The target is the sulfur reduction protein DsrE from unclassified Candidatus Heimdallarchaeota.

Target sequence (possibly one domain of the protein): MPQKILIMVTFGEDYPDRYEPPLHLATLSATLDTEVQMVYTMQGGLLLKKGTAQRVIAGVGKQPYIELVREVKEFGVKVYVCSPTLERYGLTKDDFIDEVDDIVGGMYAVTEALDADLVFTF

Starting minibinder: KLKIVVNFEEILDDPELMEEFRRNVREMKREFQQDDELSPEDRAVIELLIIILEAFLDWWEEFRQ

Computed backbone of the complex, before any changes:
Amino acid sequence: MPQKILIMVTFGEDYPDRYEPPLHLATLSATLDTEVQMVYTMQGGLLLKKGTAQRVIAGVGKQPYIELVREVKEFGVKVYVCSPTLERYGLTKDDFIDEVDDIVGGMYAVTEALDADLVFTF
Amino acid sequence: KLKIVVNFEEILDDPELMEEFRRNVREMKREFQQDDELSPEDRAVIELLIIILEAFLDWWEEFRQ
Repeated sequence: MPQKILIMVTFGEDYPDRYEPPLHLATLSATLDTEVQMVYTMQGGLLLKKGTAQRVIAGVGKQPYIELVREVKEFGVKVYVCSPTLERYGLTKDDFIDEVDDIVGGMYAVTEALDADLVFTF
Repeated sequence: KLKIVVNFEEILDDPELMEEFRRNVREMKREFQQDDELSPEDRAVIELLIIILEAFLDWWEEFRQ
């Protein structure tokens, strides 16, 4: 039975120094035969909007955010956006990149955090 | 079931907190290696945490210099 790891991302596009750490942690975790979920909450969900994810870059010469997300998904990482983000900003699932596996409710986030062995928050 | 939560929100932006955190990880590893009373389940989680944290901190130190 693989250990379960939950990574929560709460920051938006105004914090480019923080783009890479959660995604790198997800990749590291996935290489250790663990079940890894990333849940983007609060401003974090806005990073995964179509247009935004393709545009924002951590620094000169770096890949767009969407490419970082694609990399973690190649390791089997599941990527979710919390539904309150959609409700607050009047968004629908179609506003998010295809790499988002699902929109999840706040109770899903709480329940999965209670079930996870390790929880990392950014 | 052992559950561990690590909040990086404040640590990543503060070099002094990061260095303290790195020291705490080293101490946790030392104590873990000497503790023979942990359950197999708890031991597995702590081993996983140490591996992830050491690799993550090594990456962050090298990447952000």

All structures here are computer models, and every effect on binding is a prediction drawn from them rather than a measurement.

The first variant pairs I52→V with F56→M in the binder's second helix, and it is expected to hurt binding. I52 lies against the target's L25, S29 and L32, whereas the shorter valine leaves these for F120. Methionine at 56 keeps the target's P21, L25 and L28 and adds H24, but loses the ring's contact with F122. Either mutation could loosen the fit to this largely hydrophobic surface, so the starting design remains the best so far.

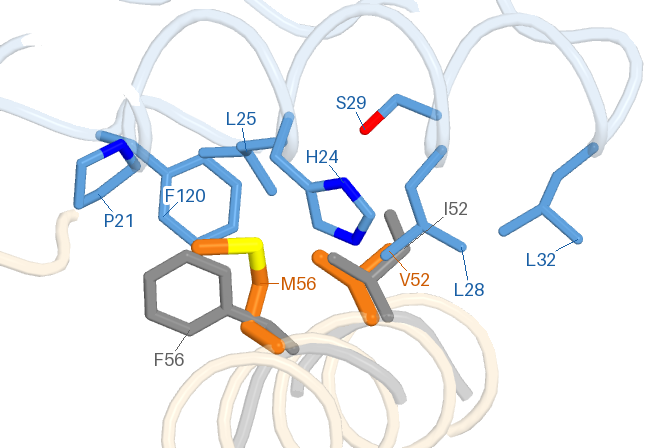
F56→M and I52→V near the target's P21, L25, L32 and F120, with old side chains in gray, new ones in orange and target residues in blue. Throughout, dashed lines are the polar contacts of just the one model drawn; the text follows the consensus of the predictions, so the two can differ.

Combining L2→F and I51→D is also expected to hurt. L2, in the binder's opening loop, only grazes the target's D117, and phenylalanine finds no lasting partner. I51 rests on the target's L32 from the second helix, while aspartate hardly reaches it, and a charge makes a poor neighbor for leucine. The binder's K1 and I4 also lose a salt bridge and a backbone hydrogen bond, respectively, to target D117.

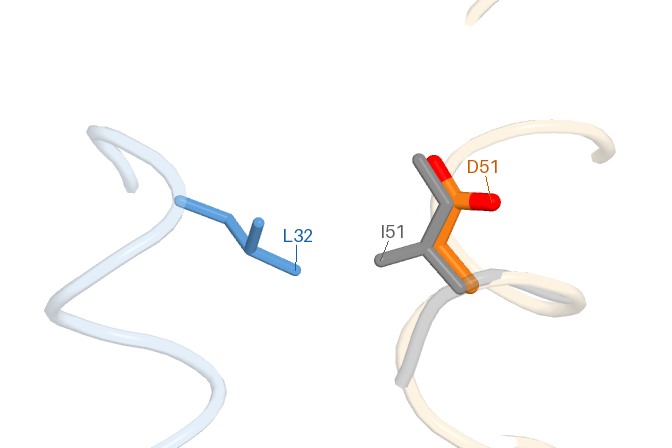
I51→D beside the target's L32.

With I4→R and I52→G, the mutations are expected to hurt badly, and the binder can no longer be placed with confidence. I4 belongs to the binder's strand, pairing through its backbone with the target's D117 and V119 while its side chain covers L118. Arginine would bring a charge to that greasy spot, and glycine removes the side chain at 52 altogether. Disturbing both strand and helix may explain the size of the loss.

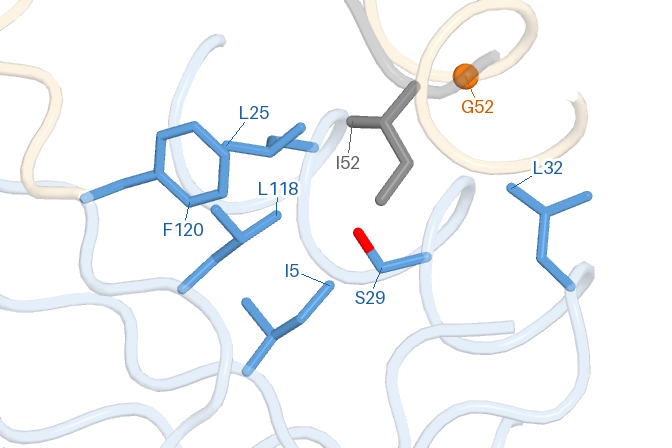
I52→G among the target's L25, S29, L32 and F120.

The loop mutations K1→Y and E9→D together are expected to hurt. Tyrosine gives up the salt bridge from K1 to the target's D117 and makes no stable contact in its place. At position 9, aspartate forms a salt bridge with the target's R18, which glutamate only brushes. Gaining one ion pair evidently does not guarantee a better design when another is lost.

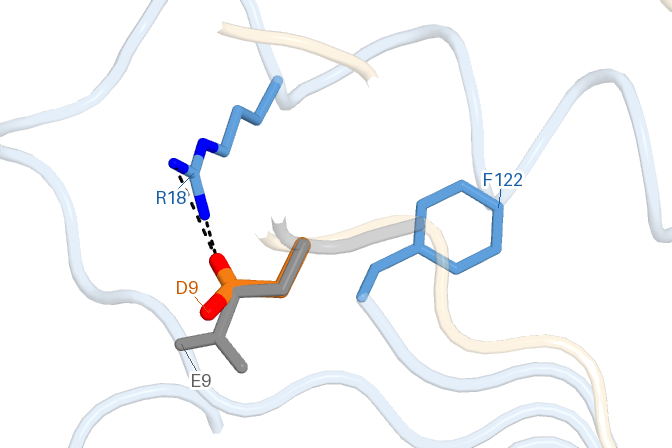
E9→D near the target's R18 and F122.

A variant carrying L2→F, V6→I and R64→K is expected to hurt as well. On the strand, isoleucine does what V6 does, bonding through its backbone to the target's V119 and T121 and leaning on F120. Neither F2 nor either residue at 64, near the end of the second helix, holds on to the target. The binder's E9 even gains a backbone hydrogen bond to target R18, so the contacts leave this result unexplained.

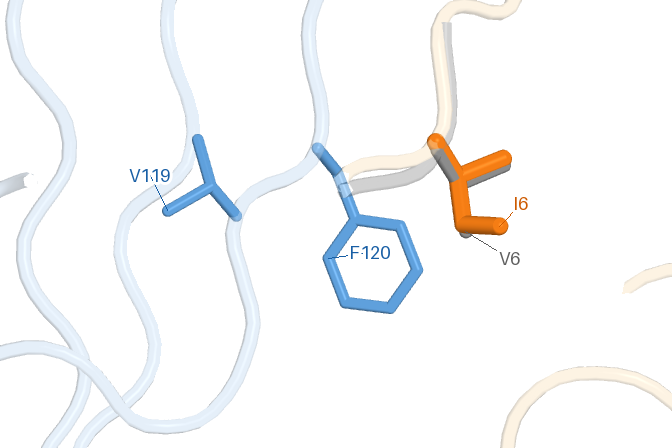
V6→I next to the target's V119 and F120.

Next come V6→L, L53→A and F56→I, which are expected to hurt severely. No reliable model of the complex emerges. Leucine favors a strand less than valine does, alanine shortens a helix residue at the edge of the target's F120, and isoleucine replaces the ring that spans the target's P21, L25, L28 and F122. Any of them could undermine the hydrophobic center of the interface.

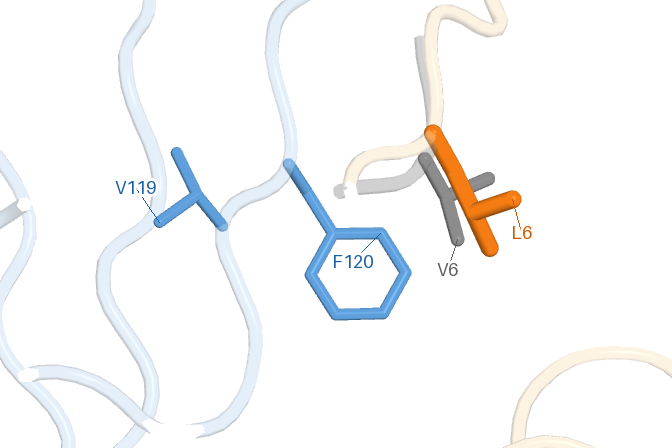
V6→L alongside the target's V119 and F120.

E20→Q together with A44→R is expected to help. The binder's position 20, in its first helix, stays clear of the target with either residue. In the second helix, A44 scarcely meets the target's Q3, but the long arginine reaches the backbone of the target's L32 and donates a hydrogen bond. The binder's E9 gains a backbone bond to target R18, while its L48 and F56 slip off target L118 and L28. Arginine is the more obvious contributor, though it is not tested alone. Both mutations are carried forward in the new best design so far.

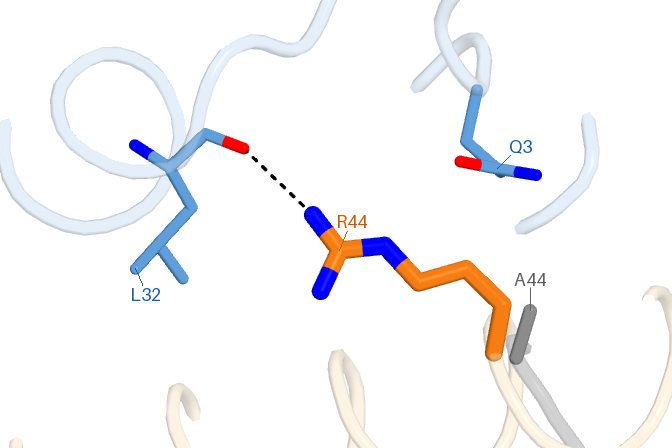
A44→R with the target's Q3 and L32.

On this new background, the strand mutations V5→Y and N7→H are expected to hurt. Tyrosine keeps valine's contact with the target's V119 and adds a hydrogen bond to the backbone of A113, but the binder's K3 loses its own bond to that residue. Histidine preserves the bond from N7 to the target's T121, which the binder's E9 now contacts too. The tyrosine bond may be merely an exchange, and the cause of the decline is unclear.

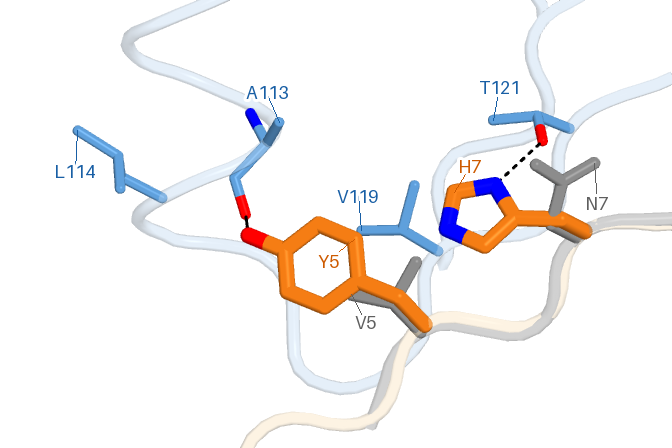
V5→Y and N7→H near the target's A113, V119 and T121.

Making I4→L and E9→W is expected to hurt. Leucine retains the strand pairing and the contact with the target's L118. Tryptophan keeps E9's backbone bond to the target's R18 and its contact with F122, and spreads over the target's F11, Y15 and R18 besides. A broader footprint therefore need not improve the prediction. Leucine's weaker taste for strands or the bulk of tryptophan might carry a cost that the contacts do not show.

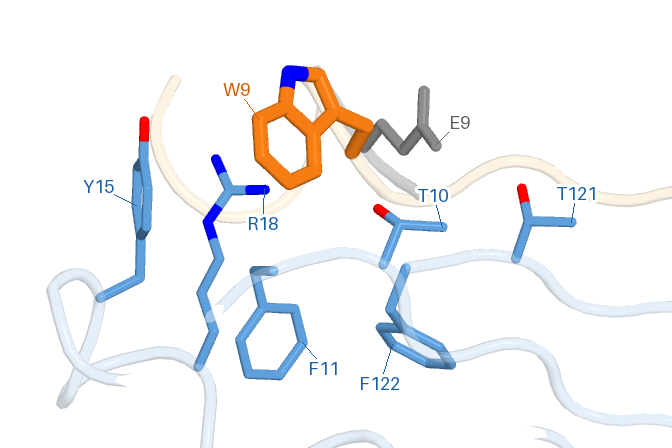
E9→W among the target's F11, Y15, R18 and F122.

The pair F8→I and L48→D is expected to hurt a great deal. Just past the strand, isoleucine keeps F8's contacts with the target's F120, T121 and F122. In the second helix, L48 nestles among the target's Q3, L32 and T34, whereas aspartate sits against M1, P2 and L32. The binder's V45 leaves target D117 and L118, and N7 loses its bond to target T121. A charge on this hydrophobic helix face plausibly shifts the fit, although the smaller residue at 8 may contribute.

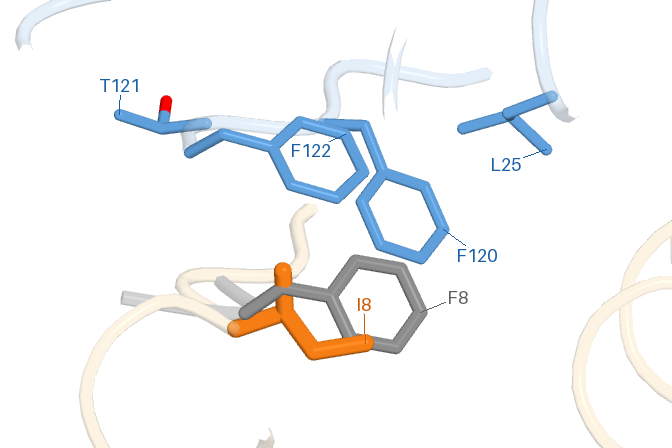
F8→I beside the target's F120, T121 and F122.

When N7→H is joined by W59→F, the variant is expected to hurt. Histidine again bonds to the target's T121. Late in the second helix, phenylalanine meets the same target residues as tryptophan, namely E20, P21 and H24, but its smaller ring may cover them less fully. The binder's L12 also loses touch with target P21. Histidine at 7 has now appeared twice with a poorer prediction, though never by itself.

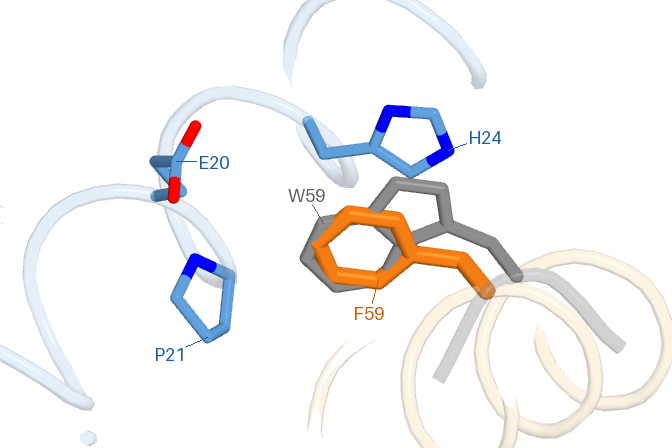
W59→F against the target's E20, P21 and H24.

L2→I with E9→T is expected to make little difference. Position 2 remains at the fringe of the target's D117. Threonine keeps the backbone bond to the target's R18 but drops the contact with F122, and the binder's N7 lets go of target T121. Those lost contacts appear dispensable here. Neither mutation is kept.

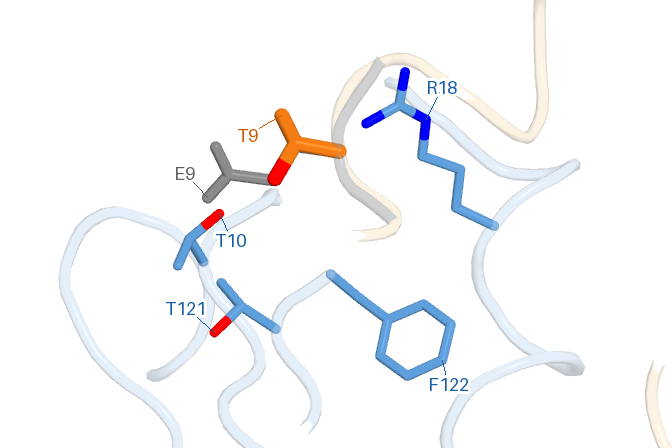
E9→T near the target's R18, T121 and F122.

The mutations V6→P, D13→L and F63→H are expected to hurt sharply. Proline has no backbone amide hydrogen to donate, and position 6 loses its pairing with the target's V119 and T121. The strand seems to slide out of register, as the binder's K3 and V5 now pair with target V119. Leucine at loop position 13 forfeits the salt bridge to the target's R18. Histidine at 63 turns a packing contact with the target's E20 into a hydrogen bond, which is apparently little compensation.

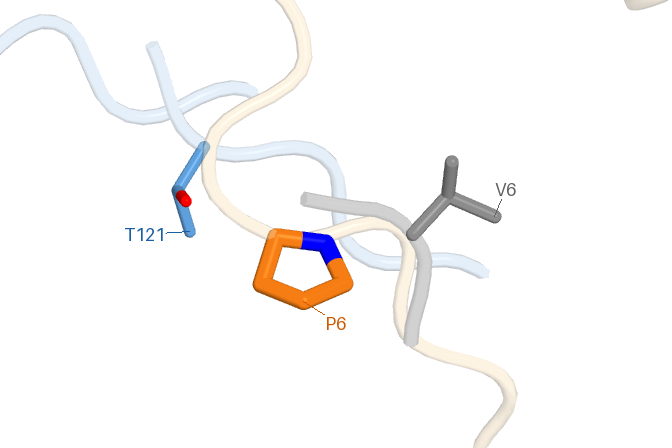
V6→P near the target's T121, with the old binder superimposed on the new pose.

A variant with K1→R and N7→D is expected to leave binding about where it is. Arginine reproduces lysine's salt bridge to the target's D117 and its hydrogen bond to the backbone of D115. Aspartate bonds to the target's T121 just as asparagine does, and the binder's F56 regains target L28. The new side chains do the old jobs, and the best design so far stays unchanged.

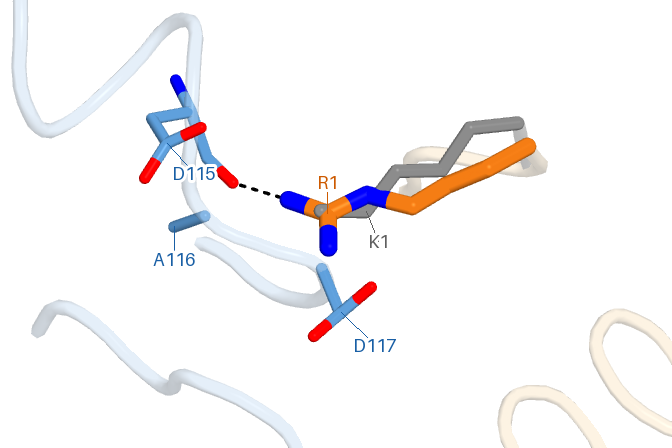
K1→R with the target's D115, A116 and D117.

Together, D13→E and V45→M are expected to hurt. Glutamate keeps the salt bridge to the target's R18, but the longer side chain also comes close to the target's negatively charged D17. Methionine, in the second helix, adds the target's Q3 to valine's contacts with D117 and L118, while the binder's E9 loses its backbone bond to target R18. Repulsion between like charges is one plausible cause.

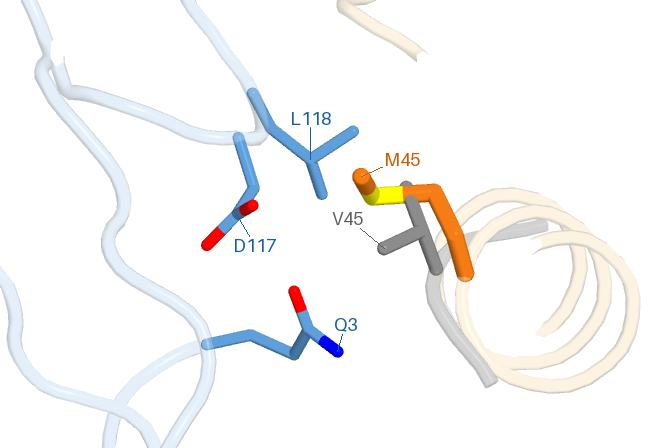
V45→M near the target's Q3, D117 and L118.

Introducing K3→E, R44→W and F56→L is expected to hurt heavily, and the binder's position becomes uncertain. K3, just before the strand, donates hydrogen bonds to the backbone of the target's A113, L114 and A116. Glutamate cannot serve those carbonyl oxygens and would probably be repelled. Tryptophan is unlikely to reproduce arginine's bond to target L32, and leucine removes the aromatic ring at 56. The loss cannot be assigned to any one mutation.

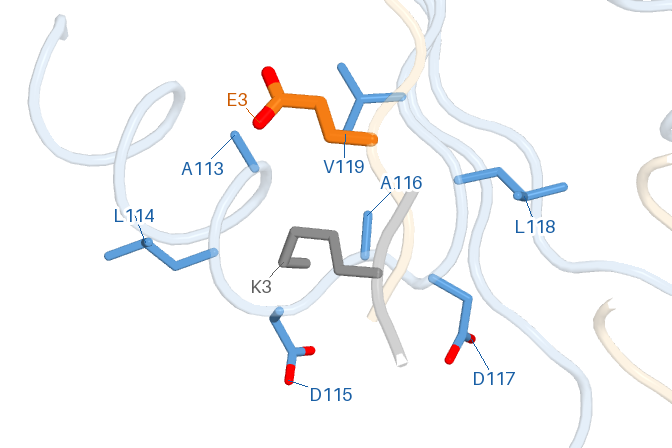
K3→E near the target's A113, L114 and A116, with the variant superimposed on the earlier design's pose.

The second-helix mutations E41→H, L49→G and I51→A are expected to help. E41 has no stable target partner, whereas histidine hydrogen bonds to the target's D117 and removes a negative charge from its vicinity. Glycine largely gives up L49's hold on the target's L118 and F120, and alanine retreats from L32. However, the binder's L48, L53 and F56 now settle onto target L118, F120 and L28, respectively, suggesting that less bulk lets the helix seat differently. The binder's K3 no longer leans on target L114, and N7's bond to target T121 disappears. All three mutations enter the best design so far, with the credit shared.

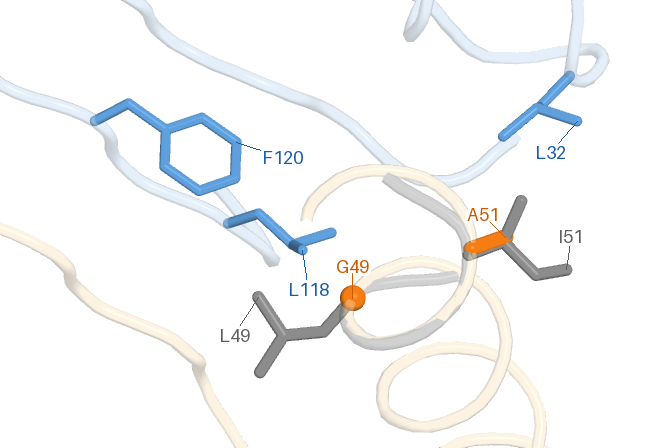
L49→G and I51→A near the target's L32, L118 and F120.

From there, N7→D, H41→Y and R44→A are expected to hurt. Position 7 only skims the target's T121 with either residue, and tyrosine keeps the bond to D117 while also resting against it. Alanine, however, abandons arginine's hydrogen bonds to the target's Q3 and the backbone of L32. The binder's E9 loses target T10 and F122, and V45 loses target L118. This fits a useful role for R44, without isolating it.

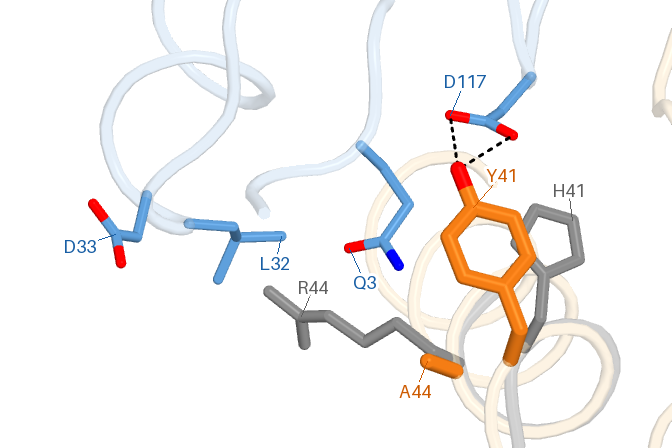
H41→Y and R44→A near the target's Q3, L32 and D117.

Shrinking two side chains with V6→A and I52→V is expected to hurt. Alanine maintains the strand pairing and still touches the target's F120. I52 by now reaches the target's L25, S29, L32 and F120, of which valine retains only L25. The binder's V5 and V45 also come away from target V119 and L118. As with the earlier valine at 52, the pocket seems underfilled.

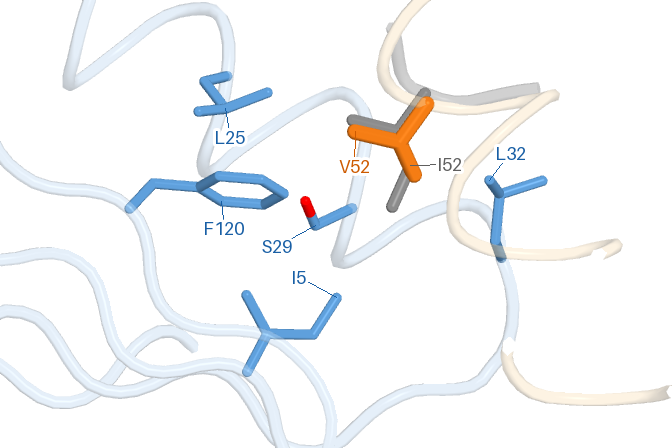
I52→V among the target's L25, S29, L32 and F120.

The best design overall carries E20→Q, E41→H, A44→R, L49→G and I51→A. Its interface is modeled with confidence, and it is predicted to bind far better than the starting design.

Final sequence: KLKIVVNFEEILDDPELMEQFRRNVREMKREFQQDDELSPHDRRVIELGIAILEAFLDWWEEFRQ

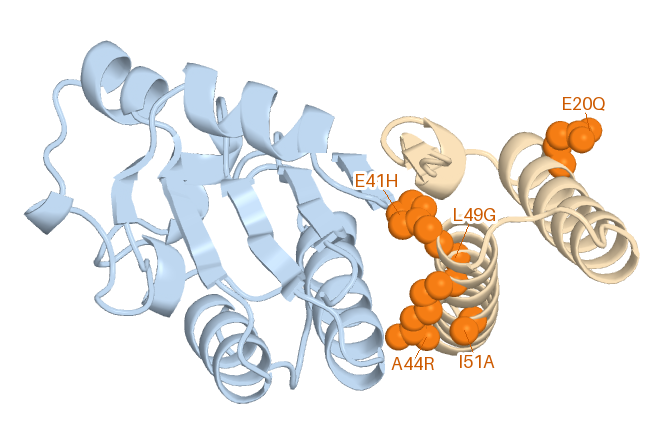
The final complex, with the target in pale blue, the binder in pale orange and side chains that differ from the start as orange spheres.

Against this target, the predictions favor a binder that pairs a strand with the target's D117 to T121 and lays a hydrophobic helix beside it. On the strand side, they favor the β-branched I4, V5 and V6, followed by F8 on the target's F120 and F122. Along the helix, they favor V45, L48 and a full-length I52 around the target's L32 and L118, then aromatic F56 and W59 over the target's P21 to L28. Small residues suit binder positions 49 and 51 in the combination tried.

At the rim, the models prefer hydrogen bond donors: binder K3 for the backbone of the target's A113, L114 and A116, H41 for target D117, and R44 for target Q3 and L32. The short acid D13 meets the target's R18 without crowding D17. Binder positions 1, 2, 7 and 9 accept some substitutions with no expected gain.

The predictions argue against proline in the strand, charges at binder positions 4, 48 and 51, an acid at 3, and smaller or nonaromatic replacements at 52 and 56, respectively. Since mutations are always tested in groups, these preferences are inferences, and the firmest rest on patterns that recur across variants.